Fitting a nanobody to a helical face of a PRD domain-containing protein

This site on a PRD domain-containing protein from Atopobiaceae posed a mixed chemical problem. Its helices set greasy side chains among acidic and basic ones, so a binder had to cover hydrophobic surface without stranding nearby charges. All structures and binding outcomes here were computed, and none was measured experimentally.

Target: MERDELDERIEVLRSCGFVDDAQARELEGMAEALVRECGVSRESEVLATLVTHVAAALRRVREGEPITPLAPETLQDVRESPVYEEALRIQRELLDIISTELPDAEKDFVLVHVGGLLLSQANE

Starting nanobody: QVQLVESGGGLVQAGGSLRLSCAASGRIGRKILTGWFRQAPGKEREFVAVVFPSDGFIDYAHSVKGRFTISRDNAKNTVYLQMNSLKPEDTAVYYCAVFARDSSGKLETYWGQGTQVTVSS

A model of the two together, with the target as the first chain:
Amino acid sequence: MERDELDERIEVLRSCGFVDDAQARELEGMAEALVRECGVSRESEVLATLVTHVAAALRRVREGEPITPLAPETLQDVRESPVYEEALRIQRELLDIISTELPDAEKDFVLVHVGGLLLSQANE
Amino acid sequence: QVQLVESGGGLVQAGGSLRLSCAASGRIGRKILTGWFRQAPGKEREFVAVVFPSDGFIDYAHSVKGRFTISRDNAKNTVYLQMNSLKPEDTAVYYCAVFARDSSGKLETYWGQGTQVTVSS
Repeated sequence: MERDELDERIEVLRSCGFVDDAQARELEGMAEALVRECGVSRESEVLATLVTHVAAALRRVREGEPITPLAPETLQDVRESPVYEEALRIQRELLDIISTELPDAEKDFVLVHVGGLLLSQANE
Repeated sequence: QVQLVESGGGLVQAGGSLRLSCAASGRIGRKILTGWFRQAPGKEREFVAVVFPSDGFIDYAHSVKGRFTISRDNAKNTVYLQMNSLKPEDTAVYYCAVFARDSSGKLETYWGQGTQVTVSS
């Protein structure tokens, strides 16, 4: 069986130095949780994008690089989304899988990505 | 056989600019990541700039953000690194890399030979 695109994405993220071996395993666990919780396909581009953005967040934290916070309007749109409470629950599960403590601005970006994933599944 | 060829390195004064190019000879399968890495004397190789072609995600090392820009010309199978406001600490050998599936679907990593960038103060 060929390695799927998500496995390849995580291996590339590890190989290029975004994440170490332990963090790569955390990303794999995070992806499995999203497949289970959201019913998303492992082949989903939205899932791969979320994983890549979390890996980039881990790199930014390691390098002491702050991210520009989401605009207040974007955060309000997220809070008004019909998937907000579910996105919050899932975001907390993902953050428990990741041993690195993310700054609030990074947690907000994870939340937006989880919300987007949930909305993509609601349309099918 | 795939070969990556870097060009555009050289000696430049601090504050100057250089543009690196990396052209691939031969056929590369489905690209997963294309990017630039560098290694300074006595230091480990470090990430500089990458792009994931499937979704267009781009990321930069903190030390170069705002000064360096990665771009691609898919028709020429070429990736570029525009390096502005160069500092002596940017002195390194710069490598391009492509992470891709080969013709059999197996993940392969291709590296160039490197091009020296020297920034004098």

Numbering ran sequentially along each chain, without an antibody scheme. Each round was compared with the parent sequence, the best design up to then, and every substitution was in the nanobody.

Round 1 made Gly29Arg in CDR1 and Lys106Arg in CDR3, where neither old residue had steady target contact. Predicted affinity was higher, and this became the parent sequence. Arg29 found no partner, Arg106 only grazed target Glu8, and binder Arg30 lost its salt bridge to target Glu5, so the contacts left the gain unexplained.

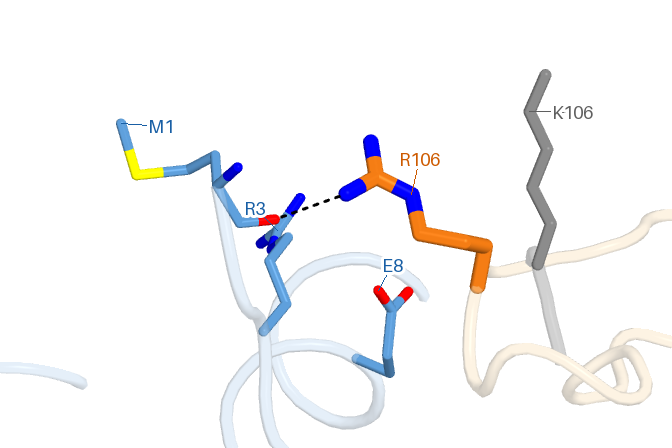
Lys106Arg near target Met1, Arg3 and Glu8, with the old side chain gray, the new one orange and target residues blue. Throughout, dashed lines are the polar contacts of just the one model drawn; the description keeps to bonds found in a majority of the models.

Round 2 paired Phe52Asn with Asp55Glu in CDR2. Phe52 had rested on target Arg9, Leu13 and Thr52, while Asp55 hydrogen-bonded to target Thr49. Predicted affinity fell sharply, and both were discarded. No reliable binding pose emerged, plausibly because a small amide could not replace the ring's hydrophobic cover, though the longer acid may have contributed.

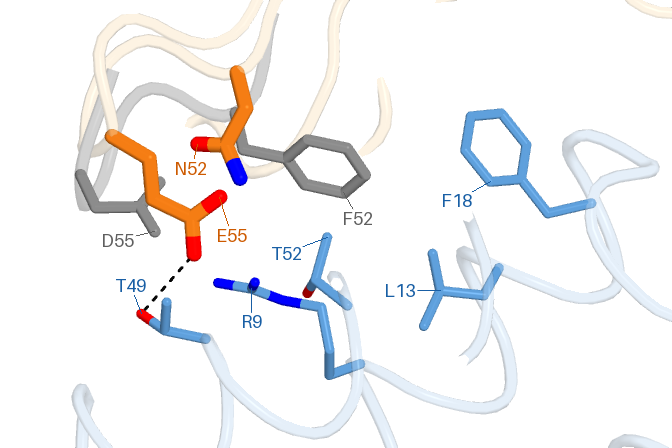
Phe52Asn and Asp55Glu with target Arg9, Leu13, Phe18, Thr49 and Thr52.

In round 3, Ser54Tyr and Phe57Leu altered the same loop. Ser54 had hydrogen-bonded to target Arg9, and Phe57 lay against target Thr52, His53 and Ala56. The pair was dropped for much lower predicted affinity. The nanobody could not be placed confidently; either crowding by tyrosine or leucine's smaller surface could have been responsible.

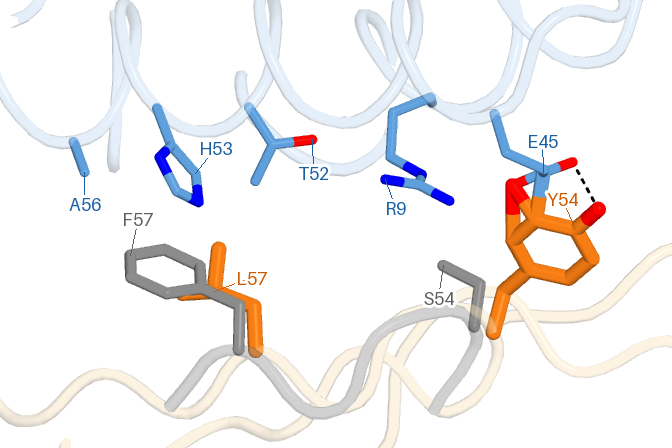
Ser54Tyr and Phe57Leu with target Arg9, Glu45, Thr52, His53 and Ala56.

Round 4 tried Gly105Asp and Arg106Leu in CDR3. Both old residues had brushed target Glu8, and Gly105 also target Arg3. Predicted affinity was essentially unchanged, and the parent sequence stayed. Neither replacement made steady contact, and binder Lys65 came near the like-charged target Arg59. This stretch of CDR3 appeared to contribute little.

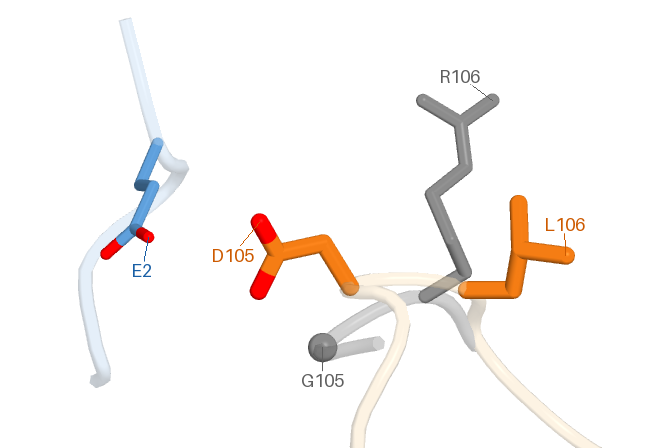
Gly105Asp and Arg106Leu near target Glu2, with the old binder laid onto the new pose.

Leu33Ile in CDR1 and Leu107Asp in CDR3 followed in round 5. Leu33 had covered target Val12 and Cys16; Leu107 touched target Val12 and formed a backbone hydrogen bond with target Glu8. Far lower predicted affinity ruled the pair out. The pose was uncertain, but a carboxylate would probably be unwelcome between greasy and acidic neighbours. Isoleucine's share could not be separated.

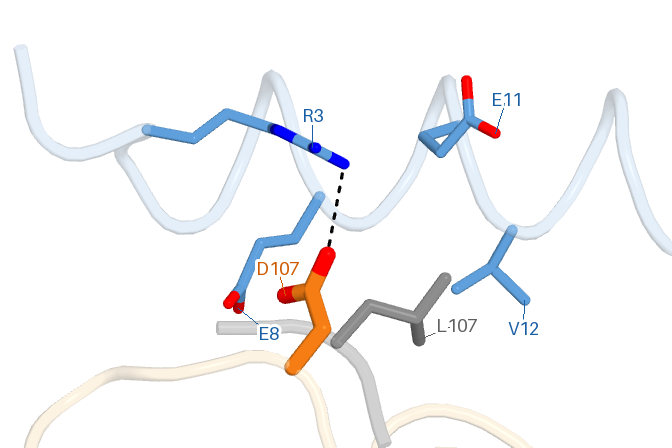
Leu107Asp with target Arg3, Glu8, Glu11 and Val12.

Round 6 combined Ile32Val in CDR1 with Glu108Tyr in CDR3. Ile32 had leaned on target Glu8, Arg9 and Val12, whereas Glu108 had no steady partner. Predicted affinity was much lower, and neither was kept. Val32 reached only target Val12, Tyr108 made no lasting contact, and binder Phe57 lost target Ala56. Binder Lys65 again approached target Arg59. Thinner packing at position 32 was one likely cost.

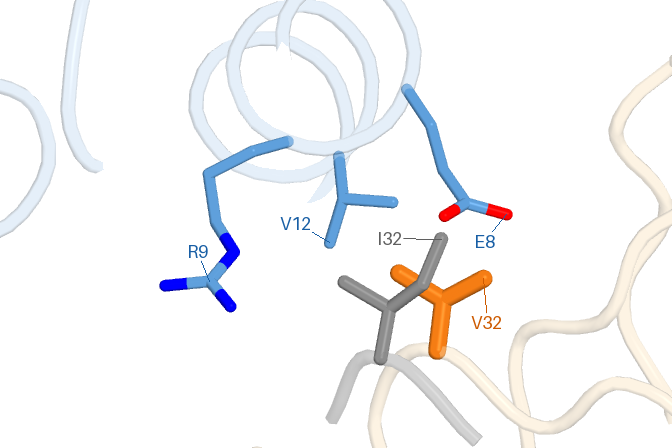
Ile32Val with target Glu8, Arg9 and Val12.

Round 7 joined Phe57Leu to Asp59Tyr, both in CDR2. Phe57 had covered target Thr52, His53 and Ala56, and Asp59 touched target Phe18 while salt-bridging target Arg59. A steep fall in predicted affinity left the parent sequence in place. Leu57 lost steady contact, and Tyr59 met target Phe18 and Ala56 without the salt bridge. Binder Leu33 also left target Cys16, and binder Tyr60 lost a backbone hydrogen bond to target Arg59. The new ring apparently could not offset these losses.

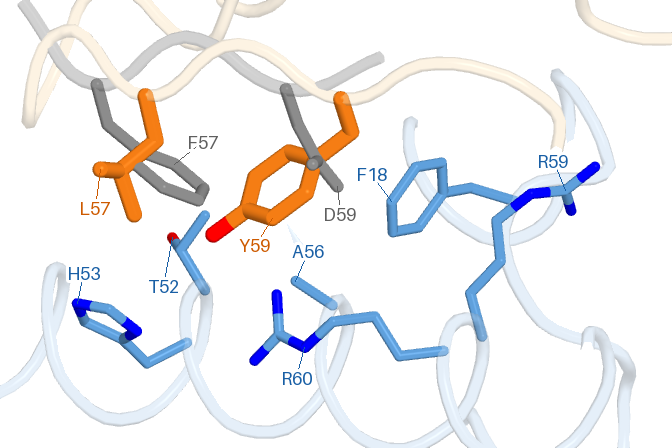
Phe57Leu and Asp59Tyr with target Phe18, Thr52, His53, Ala56, Arg59 and Arg60.

In round 8, Asp55Glu and Asp59Ala replaced the aspartates that engaged target Thr49 and Arg59, respectively. Predicted affinity came out far lower, so both were abandoned. No dependable pose was found. Alanine could form no salt bridge, and glutamate may have overreached a short hydrogen bond.

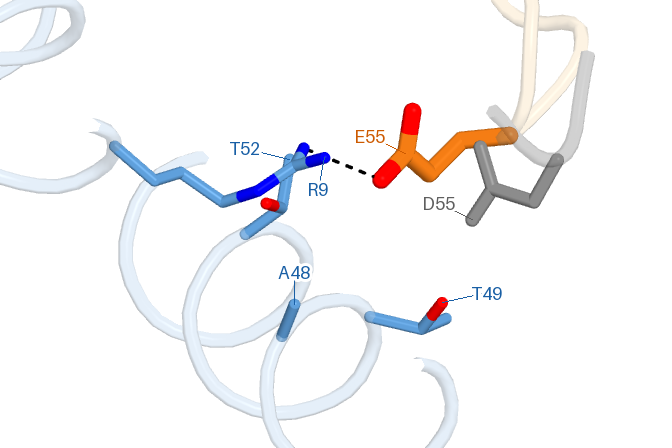
Asp55Glu with target Arg9, Ala48, Thr49 and Thr52.

Round 9 brought together Asp59Tyr and, in CDR3, Phe99Leu. Asp59 had contacted target Phe18 and Arg59, and Phe99 sat over target Val12 and Cys16. This design was set aside with much lower predicted affinity. Its placement was unresolved, consistent with losing a charge pair while shrinking a hydrophobic contact.

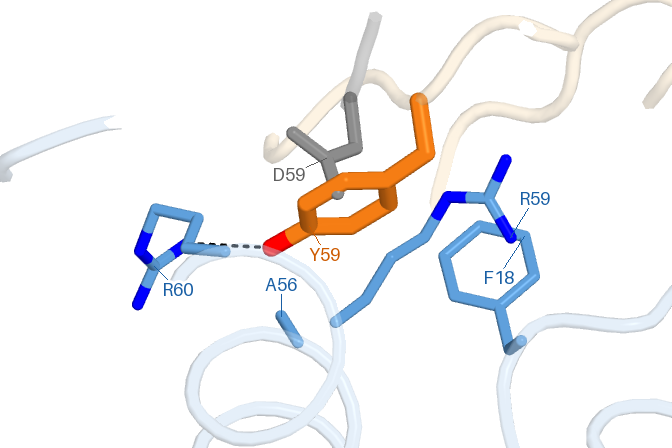
Asp59Tyr with target Phe18, Ala56, Arg59 and Arg60.

Round 10 introduced Ile32Leu, where isoleucine had met target Glu8, Arg9 and Val12, and Phe57Gln, where the ring had met target Thr52, His53 and Ala56. Predicted affinity dropped heavily, and the parent sequence remained. With no trustworthy pose, the cause could only be inferred: glutamine offered little hydrophobic surface, and leucine branched differently.

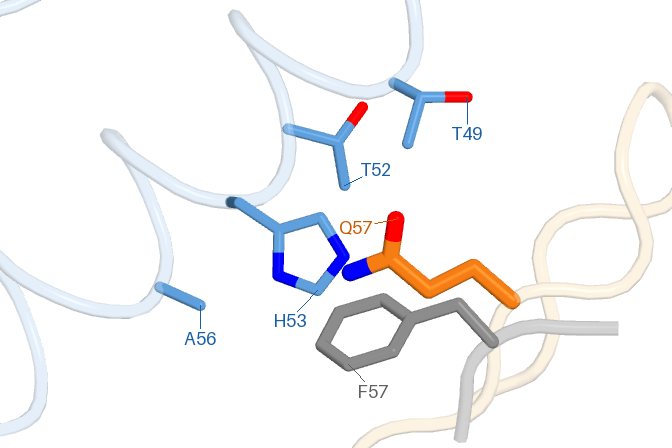
Phe57Gln with target Thr49, Thr52, His53 and Ala56.

Round 11 tested Phe52Trp and Phe99Tyr. Phe52 had contacted target Arg9, Leu13 and Thr52, and Phe99 target Val12 and Cys16. Predicted affinity was lower, and neither went forward. Both rings kept those partners, with Trp52 adding target Val12 and Tyr99 adding target Ser15. The contacts did not explain the decline, though extra bulk or polarity may have fitted poorly.

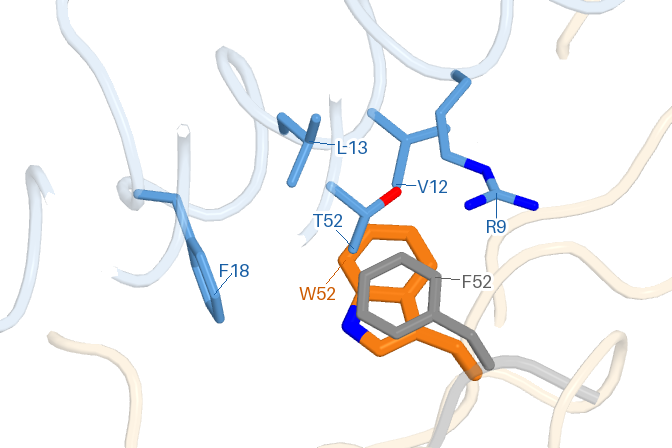
Phe52Trp with target Arg9, Val12, Leu13, Phe18 and Thr52.

Asp55Asn and Phe57His made up round 12, changing the hydrogen-bond partner of target Thr49 and the ring over target Thr52, His53 and Ala56. Predicted affinity was far lower, and both were rejected. The complex had no convincing pose. Histidine's smaller, polar ring may have packed badly, and asparagine removed a charge near target Arg9.

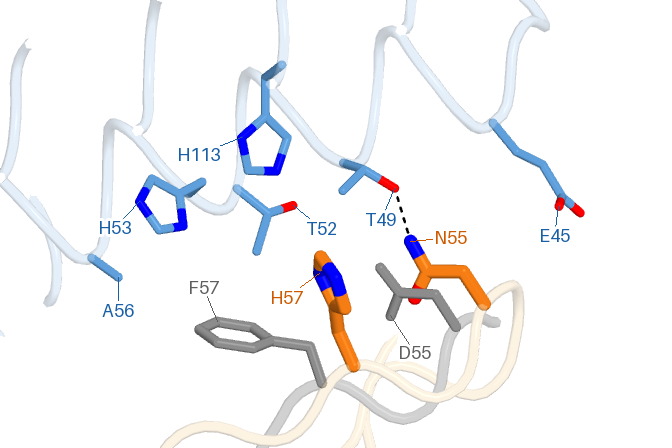
Asp55Asn and Phe57His with target Glu45, Thr49, Thr52, His53, Ala56 and His113.

Round 13 made Phe57Met and Gly105Ala. Phe57 had spanned target Thr52, His53 and Ala56, while Gly105 skimmed target Arg3 and Glu8. Lower predicted affinity kept the parent sequence unchanged. Ala105 retained those faint contacts and binder Arg30 regained target Glu5, but Met57 missed target Ala56. A flexible chain probably covered this surface less well than a broad ring.

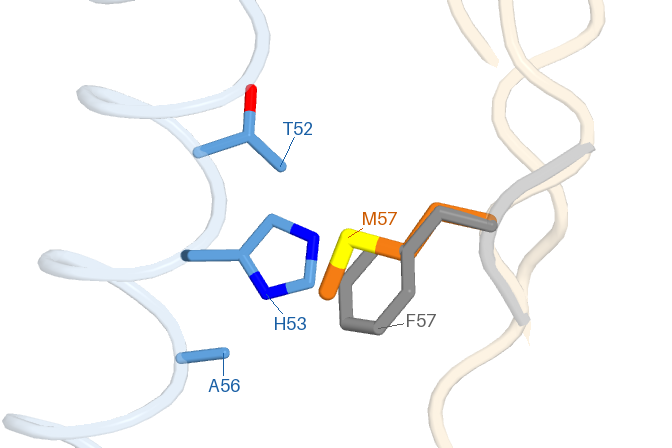
Phe57Met with target Thr52, His53 and Ala56.

Round 14 combined Ile28Val, at a CDR1 position without steady contact, and Phe57Trp, over target Thr52, His53 and Ala56. Predicted affinity rose, giving a new parent sequence. Val28 stayed off the target, while Trp57 kept target Thr52 and Ala56 and exchanged His53 for Phe18. Binder Arg30 salt-bridged target Glu8, and binder Phe99 reached target Ser15. Against that, binder Leu33 lost target Cys16, binder Tyr60 lost its hydrogen bond, and binder Lys65 neared target Arg59. The indole's wider hydrophobic reach plausibly helped, although it was never tested alone.

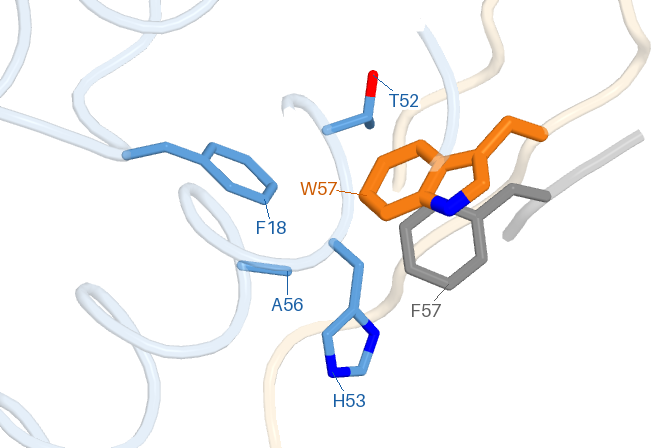
Phe57Trp with target Phe18, Thr52, His53 and Ala56.

Round 15 made Lys31Thr in CDR1 and Pro53Val in CDR2, replacing residues with no steady target contact. Predicted affinity was higher, and both were kept. Neither new residue engaged the target. Binder Leu33 regained target Cys16 as binder Phe37 lost it, and framework His62 gained a backbone hydrogen bond to target Glu65 and contact with target Pro66. Binder Lys65 lost both its salt bridge to target Glu65 and its proximity to target Arg59. The benefit may have come indirectly through loop shape.

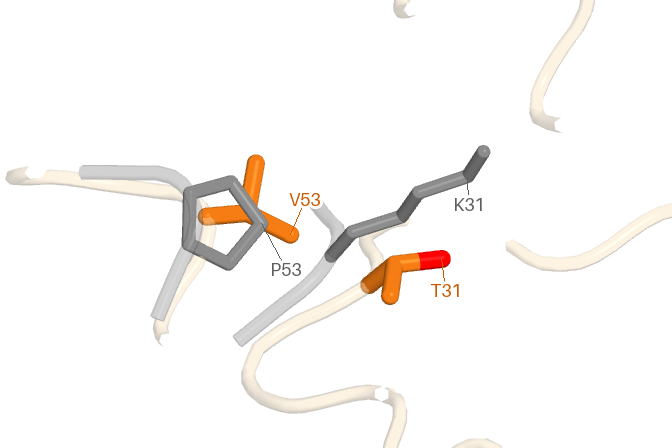
Lys31Thr and Pro53Val, with no target residue close enough to be drawn.

The best design overall carried Ile28Val, Gly29Arg, Lys31Thr, Pro53Val, Phe57Trp and Lys106Arg. Its interface was modelled confidently, and its predicted affinity was far higher than the starting nanobody's.

Final nanobody: QVQLVESGGGLVQAGGSLRLSCAASGRVRRTILTGWFRQAPGKEREFVAVVFVSDGWIDYAHSVKGRFTISRDNAKNTVYLQMNSLKPEDTAVYYCAVFARDSSGRLETYWGQGTQVTVSS

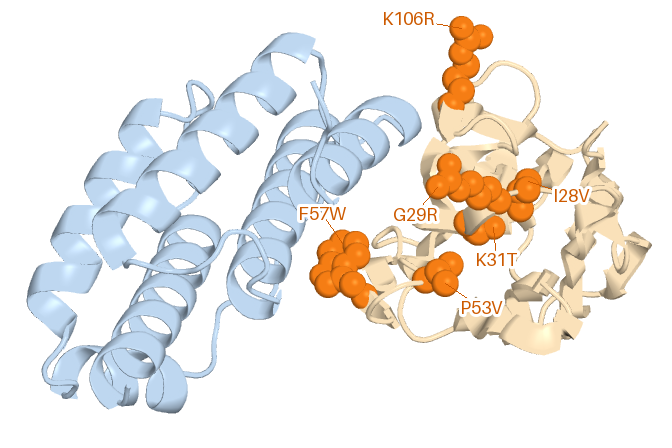
The final complex, with the target pale blue, the binder pale orange and side chains differing from the start as orange spheres.

For this target, the predictions favored hydrophobic cover bordered by matched charges. Binder Ile32, Leu33, Phe99 and Leu107 surrounded target Val12, and binder Phe52 lay on target Arg9, Val12, Leu13 and Thr52. Position 57 did best with a large hydrophobic aromatic, with tryptophan joining binder Phe47 and Val50 around target Phe18. Binder Asp55 and Ser54 met target Arg9, binder Asp59 paired with target Arg59, and binder Arg30 and Arg101 paired with target Glu8.

Because substitutions came in pairs, individual blame remained uncertain. Still, the predictions disfavored smaller or polar residues at binder position 57, replacing either aspartate or Ser54, and an acid at 107. Even conservative changes at 32, 33, 52 and 99 appeared only in designs with lower predicted affinity, whereas peripheral positions 28, 29, 31, 53, 105 and 106 left room for variation.